# Designing a minibinder for a Eubacteriales nucleotidyltransferase domain-containing protein

Target sequence: MMFGINKKILDEIVYILSTDENIVNAYIFGSRARGDFKDYSDIDIALFVEDGNRSSTIAVDINEINCIYKFDIVMIKESTTKELLDNIRRDGVKIYQRS

Starting binder: SLEEAERALEAYDRLEESRRKLEAGDHSLSVRAEAIRSFIELAPGIGLEYDPEELQNLLDVSVEDILALIQVALSKASREEIAERVERYRKANQ

Computed backbone of the complex, before any changes:
Amino acid sequence: MMFGINKKILDEIVYILSTDENIVNAYIFGSRARGDFKDYSDIDIALFVEDGNRSSTIAVDINEINCIYKFDIVMIKESTTKELLDNIRRDGVKIYQRS
Amino acid sequence: SLEEAERALEAYDRLEESRRKLEAGDHSLSVRAEAIRSFIELAPGIGLEYDPEELQNLLDVSVEDILALIQVALSKASREEIAERVERYRKANQ
Repeated sequence: MMFGINKKILDEIVYILSTDENIVNAYIFGSRARGDFKDYSDIDIALFVEDGNRSSTIAVDINEINCIYKFDIVMIKESTTKELLDNIRRDGVKIYQRS
Repeated sequence: SLEEAERALEAYDRLEESRRKLEAGDHSLSVRAEAIRSFIELAPGIGLEYDPEELQNLLDVSVEDILALIQVALSKASREEIAERVERYRKANQ
């Protein structure tokens, strides 16, 4: 069970990500990526996009997955803090790459 | 530890809020999932064991079963008992 997430749920996340061509790649980061998560920990997902100004339903779609997990979706933009970017670079695990 | 006691107190308050929302008729996925997550967070601090796969299934079964789960947790320990543990740990750290 990667990241402490049921494989079915992880597959649903990846499928949803694949439906939006604006998403270049995506990473799980934070405790779920480091392996020091608790069962109640949030699932932090960073989305790297081609156009940071384009609206998206991705966060809504992922949060509608029928599961107990709470997803924290962060779209990476020019305004994203260096601290957050460093956390993703240090600990992030890629879960999706646009083909 | 103080961090564990504080986390349990916060989880207790979230669990009670989830109960109130469910009883008031908010049966949305977000409220039901928050109730289950809050239970999971509280359970270690009050000596309850759980199987996460079984709790996952409660999202699909009934609000009544979720409320029963909440009642088990709230009957196992009172907010005052948890708050007293927090205060004891704080005094021990002086």

All structures and effects here come from comparing computed predictions, not from measurements.

## Helix 2 and its surroundings

Problem: A variant changes the binder's Pro44 (helix 2), Asp65 (helix 4) and Lys91 (helix 5) to Ala. None has a steady contact with the target. How does this alter the interaction?

Solution: The predicted interaction is enhanced, and this variant becomes the current lead. Ala44 just grazes target Tyr40, while the other two make no steady contact. Removing a proline may steady helix 2, but no single change can take the credit.

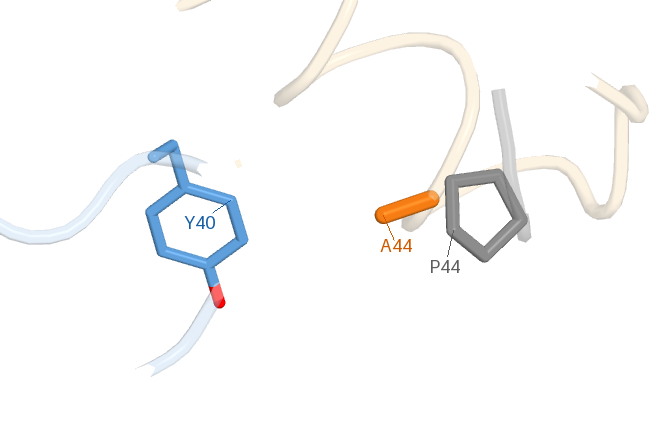
Pro44 to Ala beside target Tyr40, with the old side chain gray, the new one orange and the target blue. Throughout, dashed lines are the polar contacts of just the one model drawn; the discussion ignores those that don't recur across predictions.

Problem: Leu29 in helix 2 rests on target Glu64 and Asn66, and Leu55 in helix 3 brushes target Ile68. Do Leu29 to Ile and Leu55 to Met undermine what the current lead does well?

Solution: No, they are predicted to build on it, and both are carried forward. Ile29 touches only target Asn66, and Met55 still brushes Ile68. Binder Glu53 and Gln56 reach target Met1 and Asn6 respectively, but two hydrogen bonds disappear, so the contacts do not clearly explain the gain.

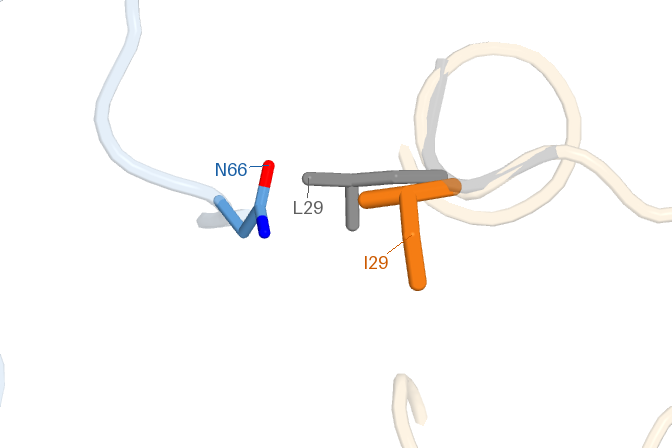
Leu29 to Ile near target Asn66, with the old binder laid onto the new pose.

Problem: In helix 2, Ile36 lies against target Ile68 and Glu41 against target Tyr40. Gln56 in helix 3 touches target Asn6, Ile9, Cys67 and Ile68, hydrogen-bonding to Ile68's backbone. With Ile36 to Phe, Glu41 to Ile and Gln56 to Leu, is binding tightened or loosened?

Solution: Greatly loosened, by the look of the prediction, which finds no reliable placement for the binder. Leucine's side chain cannot make glutamine's hydrogen bond, and phenylalanine may crowd the interface.

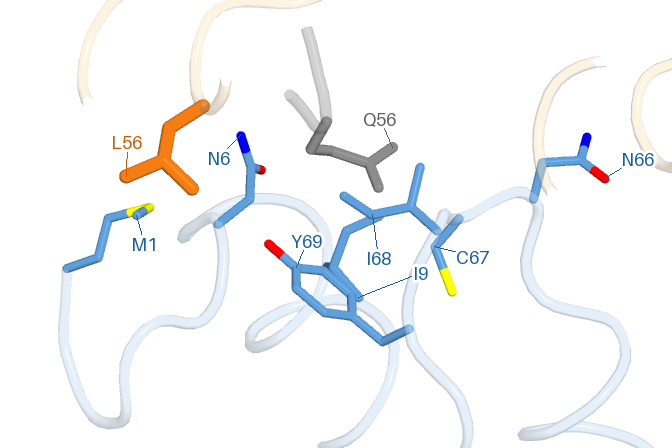
Gln56 to Leu near target Asn6, Cys67 and Ile68, with the variant laid onto the earlier pose.

Problem: Binder Ile40 in helix 2 contacts target Asp39 and Tyr40, and Pro52 in helix 3 contacts that same Asp39. Would a variant with Ile40 to Met and Pro52 to Val beat the current lead?

Solution: Probably not; they are predicted to be about even, so the lead stays. Met40 also reaches target Ile68, and Val52 keeps proline's contact. Binder Arg7 and Ala44 lose touch with target Tyr40, perhaps offsetting the gains.

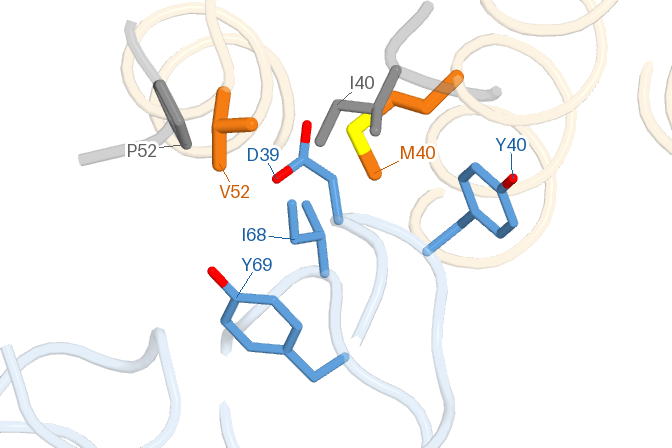
Ile40 to Met and Pro52 to Val beside target Asp39, Tyr40 and Ile68.

## The connecting loop and nearby helices

Problem: Ala44 sits against target Tyr40. Tyr50, in the loop after helix 2, rests on target Asp39 and hydrogen-bonds to it, while Leu59 in helix 3 touches target Cys67. Are Ala44 to Met, Tyr50 to Lys and Leu59 to Ile likely to strengthen binding?

Solution: No, they are expected to weaken it sharply. Met44 only grazes target Tyr40, and Ile59 keeps leucine's contact. Lys50 hydrogen-bonds through its backbone to target Tyr40 but leaves Asp39, suggesting that positive charge is no substitute for tyrosine's ring and hydroxyl.

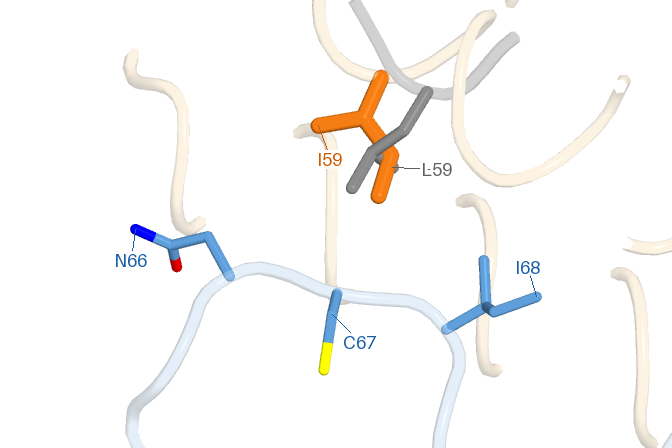
Leu59 to Ile beside target Asn66, Cys67 and Ile68.

Problem: Arg7 in helix 1 leans on target Tyr40. Arg37 in helix 2 lies against target Ile68 and Lys70, close to that lysine's positive charge. Good or bad for binding: Arg7 to Glu with Arg37 to Gln?

Solution: Very bad, according to the model, which cannot settle on a bound arrangement. Any relief from charge repulsion seems outweighed by losing the long arginine side chains, though either change could be responsible.

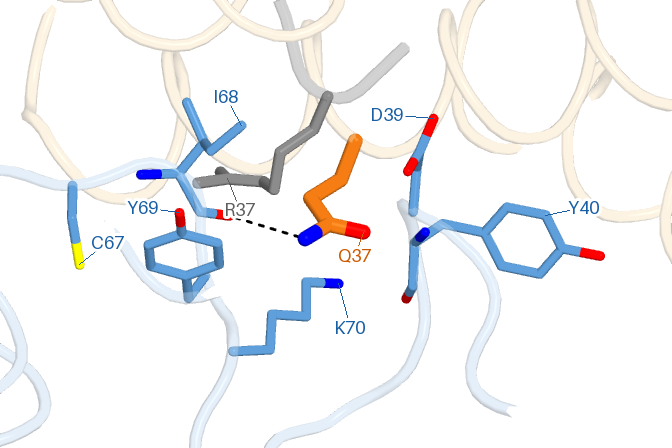
Arg37 to Gln near target Ile68, Tyr69 and Lys70.

Problem: Glu41 touches target Tyr40, Pro52 touches target Asp39, and Gln56 bonds to the backbone of target Ile68. How do Glu41 to Asp, Pro52 to Arg and Gln56 to Met alter the interaction?

Solution: The computed interaction is greatly diminished, with no dependable docking position. Aspartate keeps the charge but shortens the reach, and methionine lacks glutamine's amide. Either may matter, as may the bulky, charged arginine.

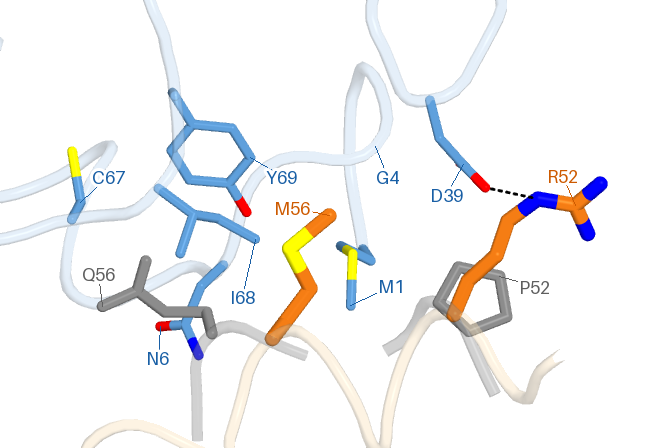
Gln56 to Met and Pro52 to Arg near target Asp39, Cys67 and Ile68.

Problem: Arg7 contacts target Tyr40, Ile29 contacts target Asn66, and Gln56 spans target Asn6, Ile9, Cys67 and Ile68. Do Arg7 to Ser, Ile29 to Asn and Gln56 to Arg undermine the current lead?

Solution: Yes, the prediction says they undermine it severely. Asn29 gains a hydrogen bond to target Asn66, but Ser7 scarcely reaches Tyr40. Arg56 touches only target Ile68 and loses the backbone bond, so it may be too long for this pocket.

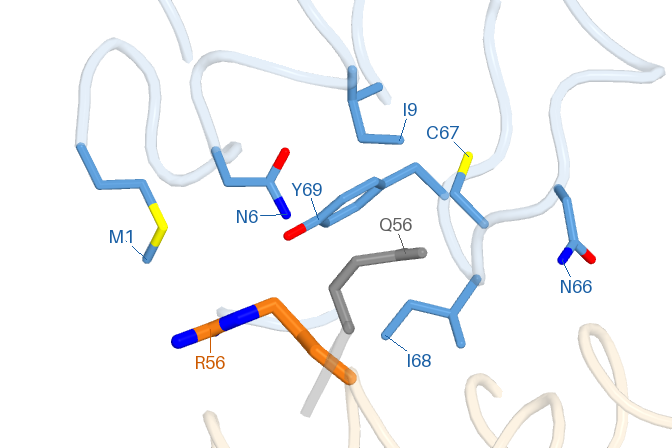
Gln56 to Arg near target Asn6, Ile9, Cys67 and Ile68.

Problem: Binder Ile40, Ala44 and Pro52 together cover target Asp39 and Tyr40. With Ile40 to Val, Ala44 to Pro and Pro52 to Gln, is binding tightened or loosened?

Solution: Loosened, going by the model. Val40 and Gln52 keep their predecessors' partners, but Pro44 has no steady contact. This fits the idea that alanine suits helix 2 better, although a smaller valine or a polar glutamine could also contribute.

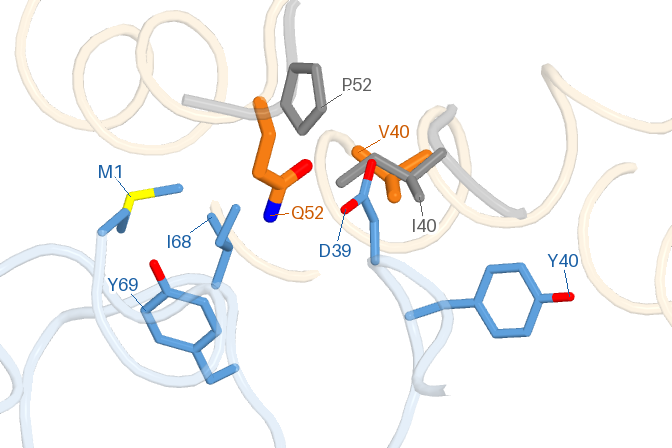
Ile40 to Val and Pro52 to Gln beside target Asp39 and Tyr40.

Problem: Ile36 meets target Ile68, Ile40 meets target Asp39 and Tyr40, and Tyr50 bonds to target Asp39. Would Ile36 to Val, Ile40 to Phe and Tyr50 to His beat the current lead?

Solution: Probably not; the variant is predicted to fall far short, with no trustworthy bound structure. Shrinking one isoleucine while enlarging the next may spoil the fit of helix 2, and histidine has less reach than tyrosine.

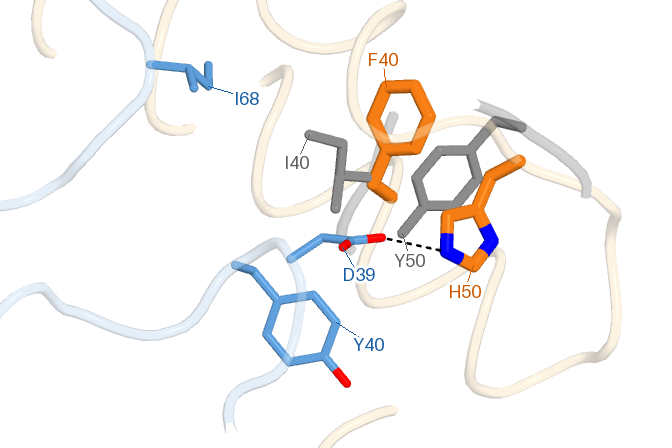
Ile40 to Phe and Tyr50 to His near target Asp39, Tyr40 and Ile68.

## Helix 3 and the target's loops

Problem: Ile29 rests on target Asn66, Pro52 rests on target Asp39, and Met55 skims target Ile68. Are Ile29 to Lys, Pro52 to Ile and Met55 to Leu likely to strengthen binding?

Solution: No, predicted binding is much weaker. Lys29 adds a hydrogen bond to the backbone of target Glu64, Ile52 adds contact with target Ile68, and Leu55 still skims that residue. Binder Ile40 and Gln56 each lose a partner, but the contacts hardly explain so large a drop.

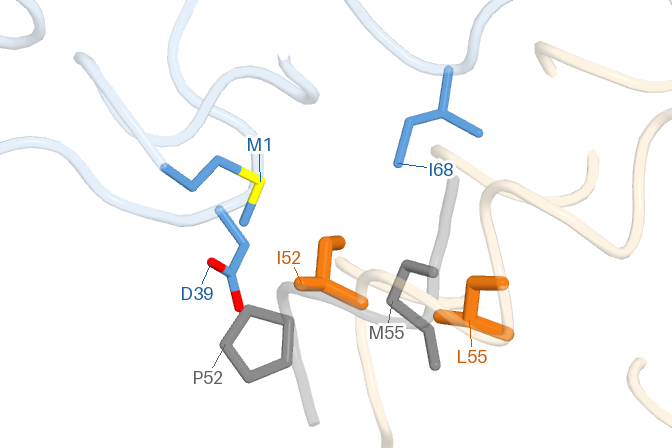
Pro52 to Ile and Met55 to Leu near target Met1, Asp39 and Ile68.

Problem: Glu41 touches target Tyr40, while Pro52 and Glu53 in helix 3 touch target Asp39 and Met1 respectively. Good or bad for binding: Glu41 to Leu, Pro52 to Lys and Glu53 to Lys?

Solution: Very bad, in the prediction. Leu41 keeps its contact and Lys52 forms a salt bridge with target Asp39, but Lys53 loses Met1. An exposed salt bridge often gains little over contact with water, and removing two glutamates may cost more.

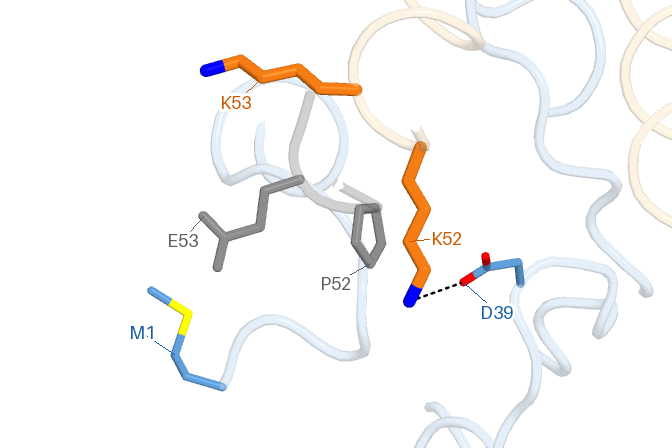
Pro52 to Lys and Glu53 to Lys beside target Met1 and Asp39.

Problem: Glu41 lies on target Tyr40, and Gln56 hydrogen-bonds to the backbone of target Ile68. How do Glu41 to Tyr and Gln56 to Phe alter the interaction?

Solution: The modelled interaction is heavily diminished, and the binder's position becomes uncertain. Rigid rings may fit poorly where flexible polar side chains sat, and phenylalanine cannot supply the hydrogen bond.

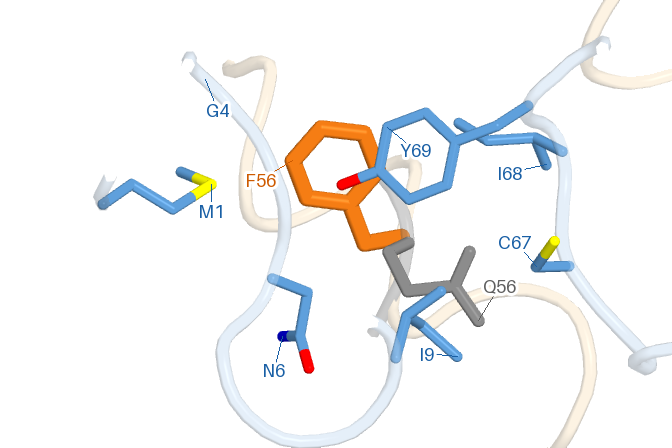
Gln56 to Phe near target Asn6, Ile9, Cys67 and Ile68.

Problem: Arg7 contacts target Tyr40, Pro52 contacts target Asp39, and Gln56 nestles among target Asn6, Ile9, Cys67 and Ile68. Do Arg7 to Lys, Pro52 to Phe and Gln56 to Glu undermine the current lead?

Solution: No, the variant is predicted to keep pace, though it does not take over. Lys7 loses its contact, while Phe52 extends to target Ile68 and Tyr69. Glu56 touches target Ile68 and hydrogen-bonds to Tyr69. Glutamine's shape and polarity may matter more than its exact partner, unless Phe52 is masking a loss.

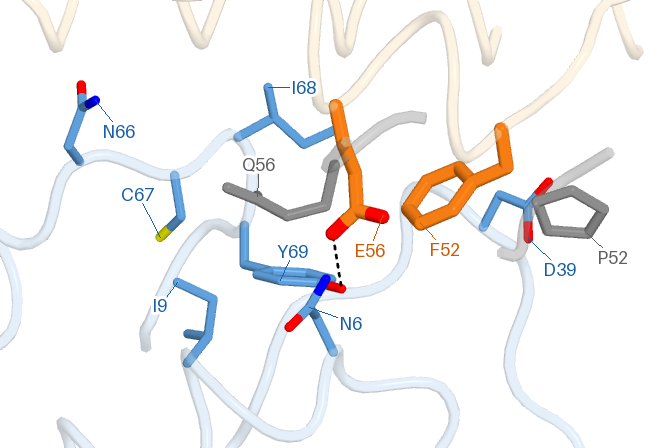
Gln56 to Glu and Pro52 to Phe near target Asp39, Ile68 and Tyr69.

## Around target Asp39 and Asn66

Problem: Ile29 touches target Asn66, Tyr50 bonds to target Asp39, and Met55 brushes target Ile68. With Ile29 to Val, Tyr50 to Asn and Met55 to Lys, is binding tightened or loosened?

Solution: Much loosened, the model suggests, and no convincing complex emerges. Asparagine may be too short to replace tyrosine, and lysine brings a charge close to a hydrophobic target residue.

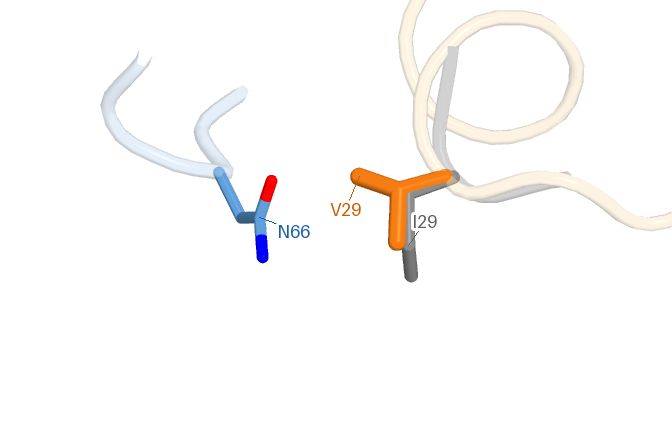
Ile29 to Val near target Asn66, with the variant laid onto the earlier pose.

Problem: Glu41 rests on target Tyr40, Tyr50 rests on and bonds to target Asp39, and Asn57 in helix 3 hydrogen-bonds to target Asn6. Would Glu41 to Gly, Tyr50 to His and Asn57 to Gln beat the current lead?

Solution: Probably not; it is expected to fall far short. Gly41 scarcely meets target Tyr40, and Gln57 loses its bond. His50 still hydrogen-bonds to target Asp39 but no longer lies against it. Lost packing is a plausible cause, and glycine may also destabilize helix 2.

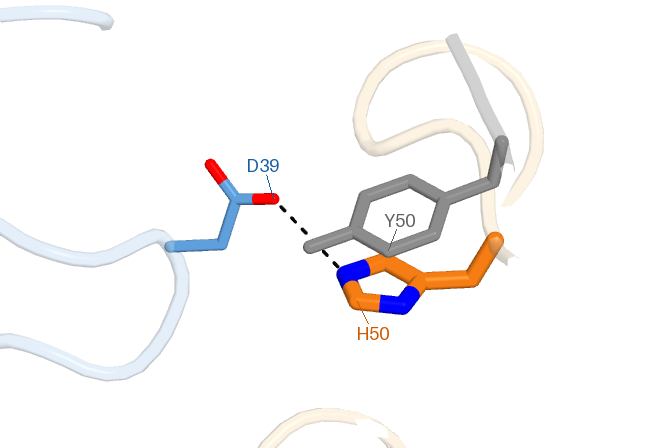
Tyr50 to His beside target Asp39.

Problem: Arg7, Tyr50 and Leu59 contact target Tyr40, Asp39 and Cys67 respectively. Are Arg7 to Trp, Tyr50 to Arg and Leu59 to Ala likely to strengthen binding?

Solution: No, they are predicted to weaken it greatly, leaving the binding geometry unresolved. As with lysine, a positive charge at binder position 50 does not appear to make up for tyrosine. Alanine also removes most of leucine's contact surface.

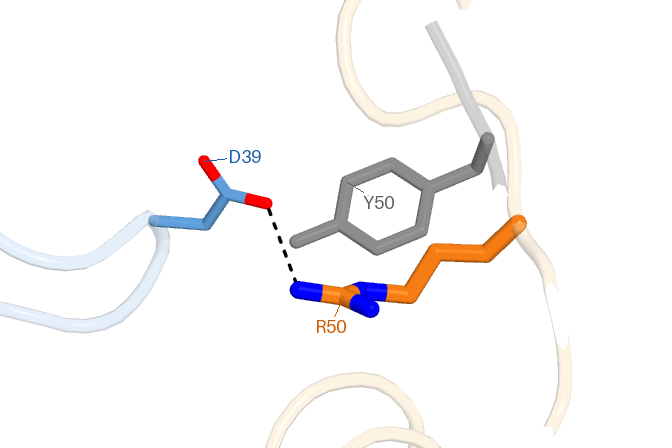
Tyr50 to Arg near target Asp39.

Problem: Glu16 in helix 1 has no steady target contact, Ile29 touches target Asn66, and Pro52 touches target Asp39. Good or bad for binding: Glu16 to Val, Ile29 to Leu and Pro52 to Leu?

Solution: Good, by prediction, and this variant becomes the current lead. Val16 makes no steady contact, Leu29 rests on target Glu64, and Leu52 stays on target Asp39. Binder Ala33 and Arg37 gain, respectively, contact with target Ile68 and a bond to its backbone, while Gln56 bonds to target Tyr69. Leu52 may seat helix 3 better, but its effect is not isolated.

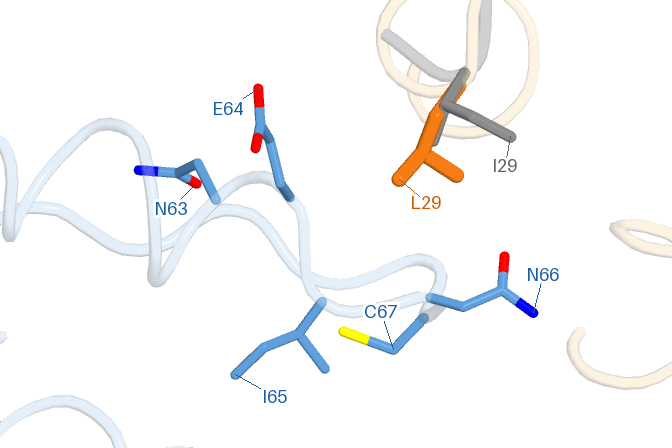
Ile29 to Leu near target Glu64 and Asn66, with the old binder laid onto the new pose.

## The whole interface

This last lead is the best overall, with a confidently modelled interface and far better predicted binding than the start. It carries Glu16 to Val, Pro44 to Ala, Pro52 to Leu, Leu55 to Met, Asp65 to Ala and Lys91 to Ala, with position 29 back to leucine.

Final binder: SLEEAERALEAYDRLVESRRKLEAGDHSLSVRAEAIRSFIELAAGIGLEYDLEEMQNLLDVSVEAILALIQVALSKASREEIAERVERYRAANQ

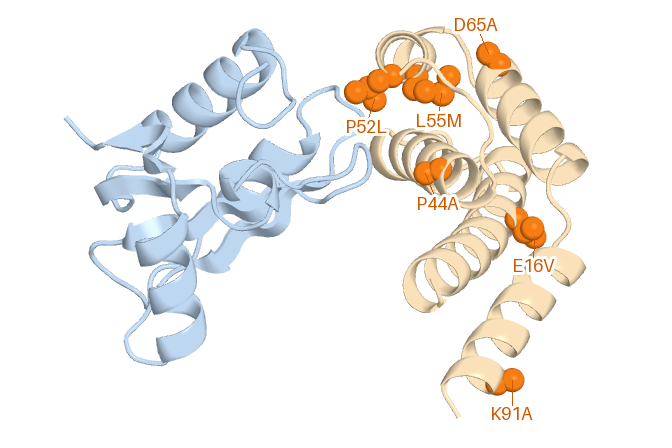
The final complex, with the target pale blue, the binder pale orange and side chains that differ from the start as orange spheres.

Because changes came in groups, preferences at single positions are inferences. The predictions favor covering target Ile68 with the binder's nonpolar Ala33, Ile36 and Leu59, with Arg37 bonding to that target residue's backbone. They favor glutamine, or possibly glutamate, at binder position 56, where it can hydrogen-bond to the same loop, and leucine or isoleucine at position 29.

At target Asp39 and Tyr40, they favor the binder's Tyr50 for both packing and hydrogen bonding, along with Glu41, isoleucine or methionine at 40, alanine at 44 and leucine at 52.

They disfavor replacing binder Tyr50 or Glu41, putting a hydrophobic residue or arginine at 56, resizing Ile36, and aiming lysine or arginine at target Asp39. Every variant that does any of these is predicted to bind far worse.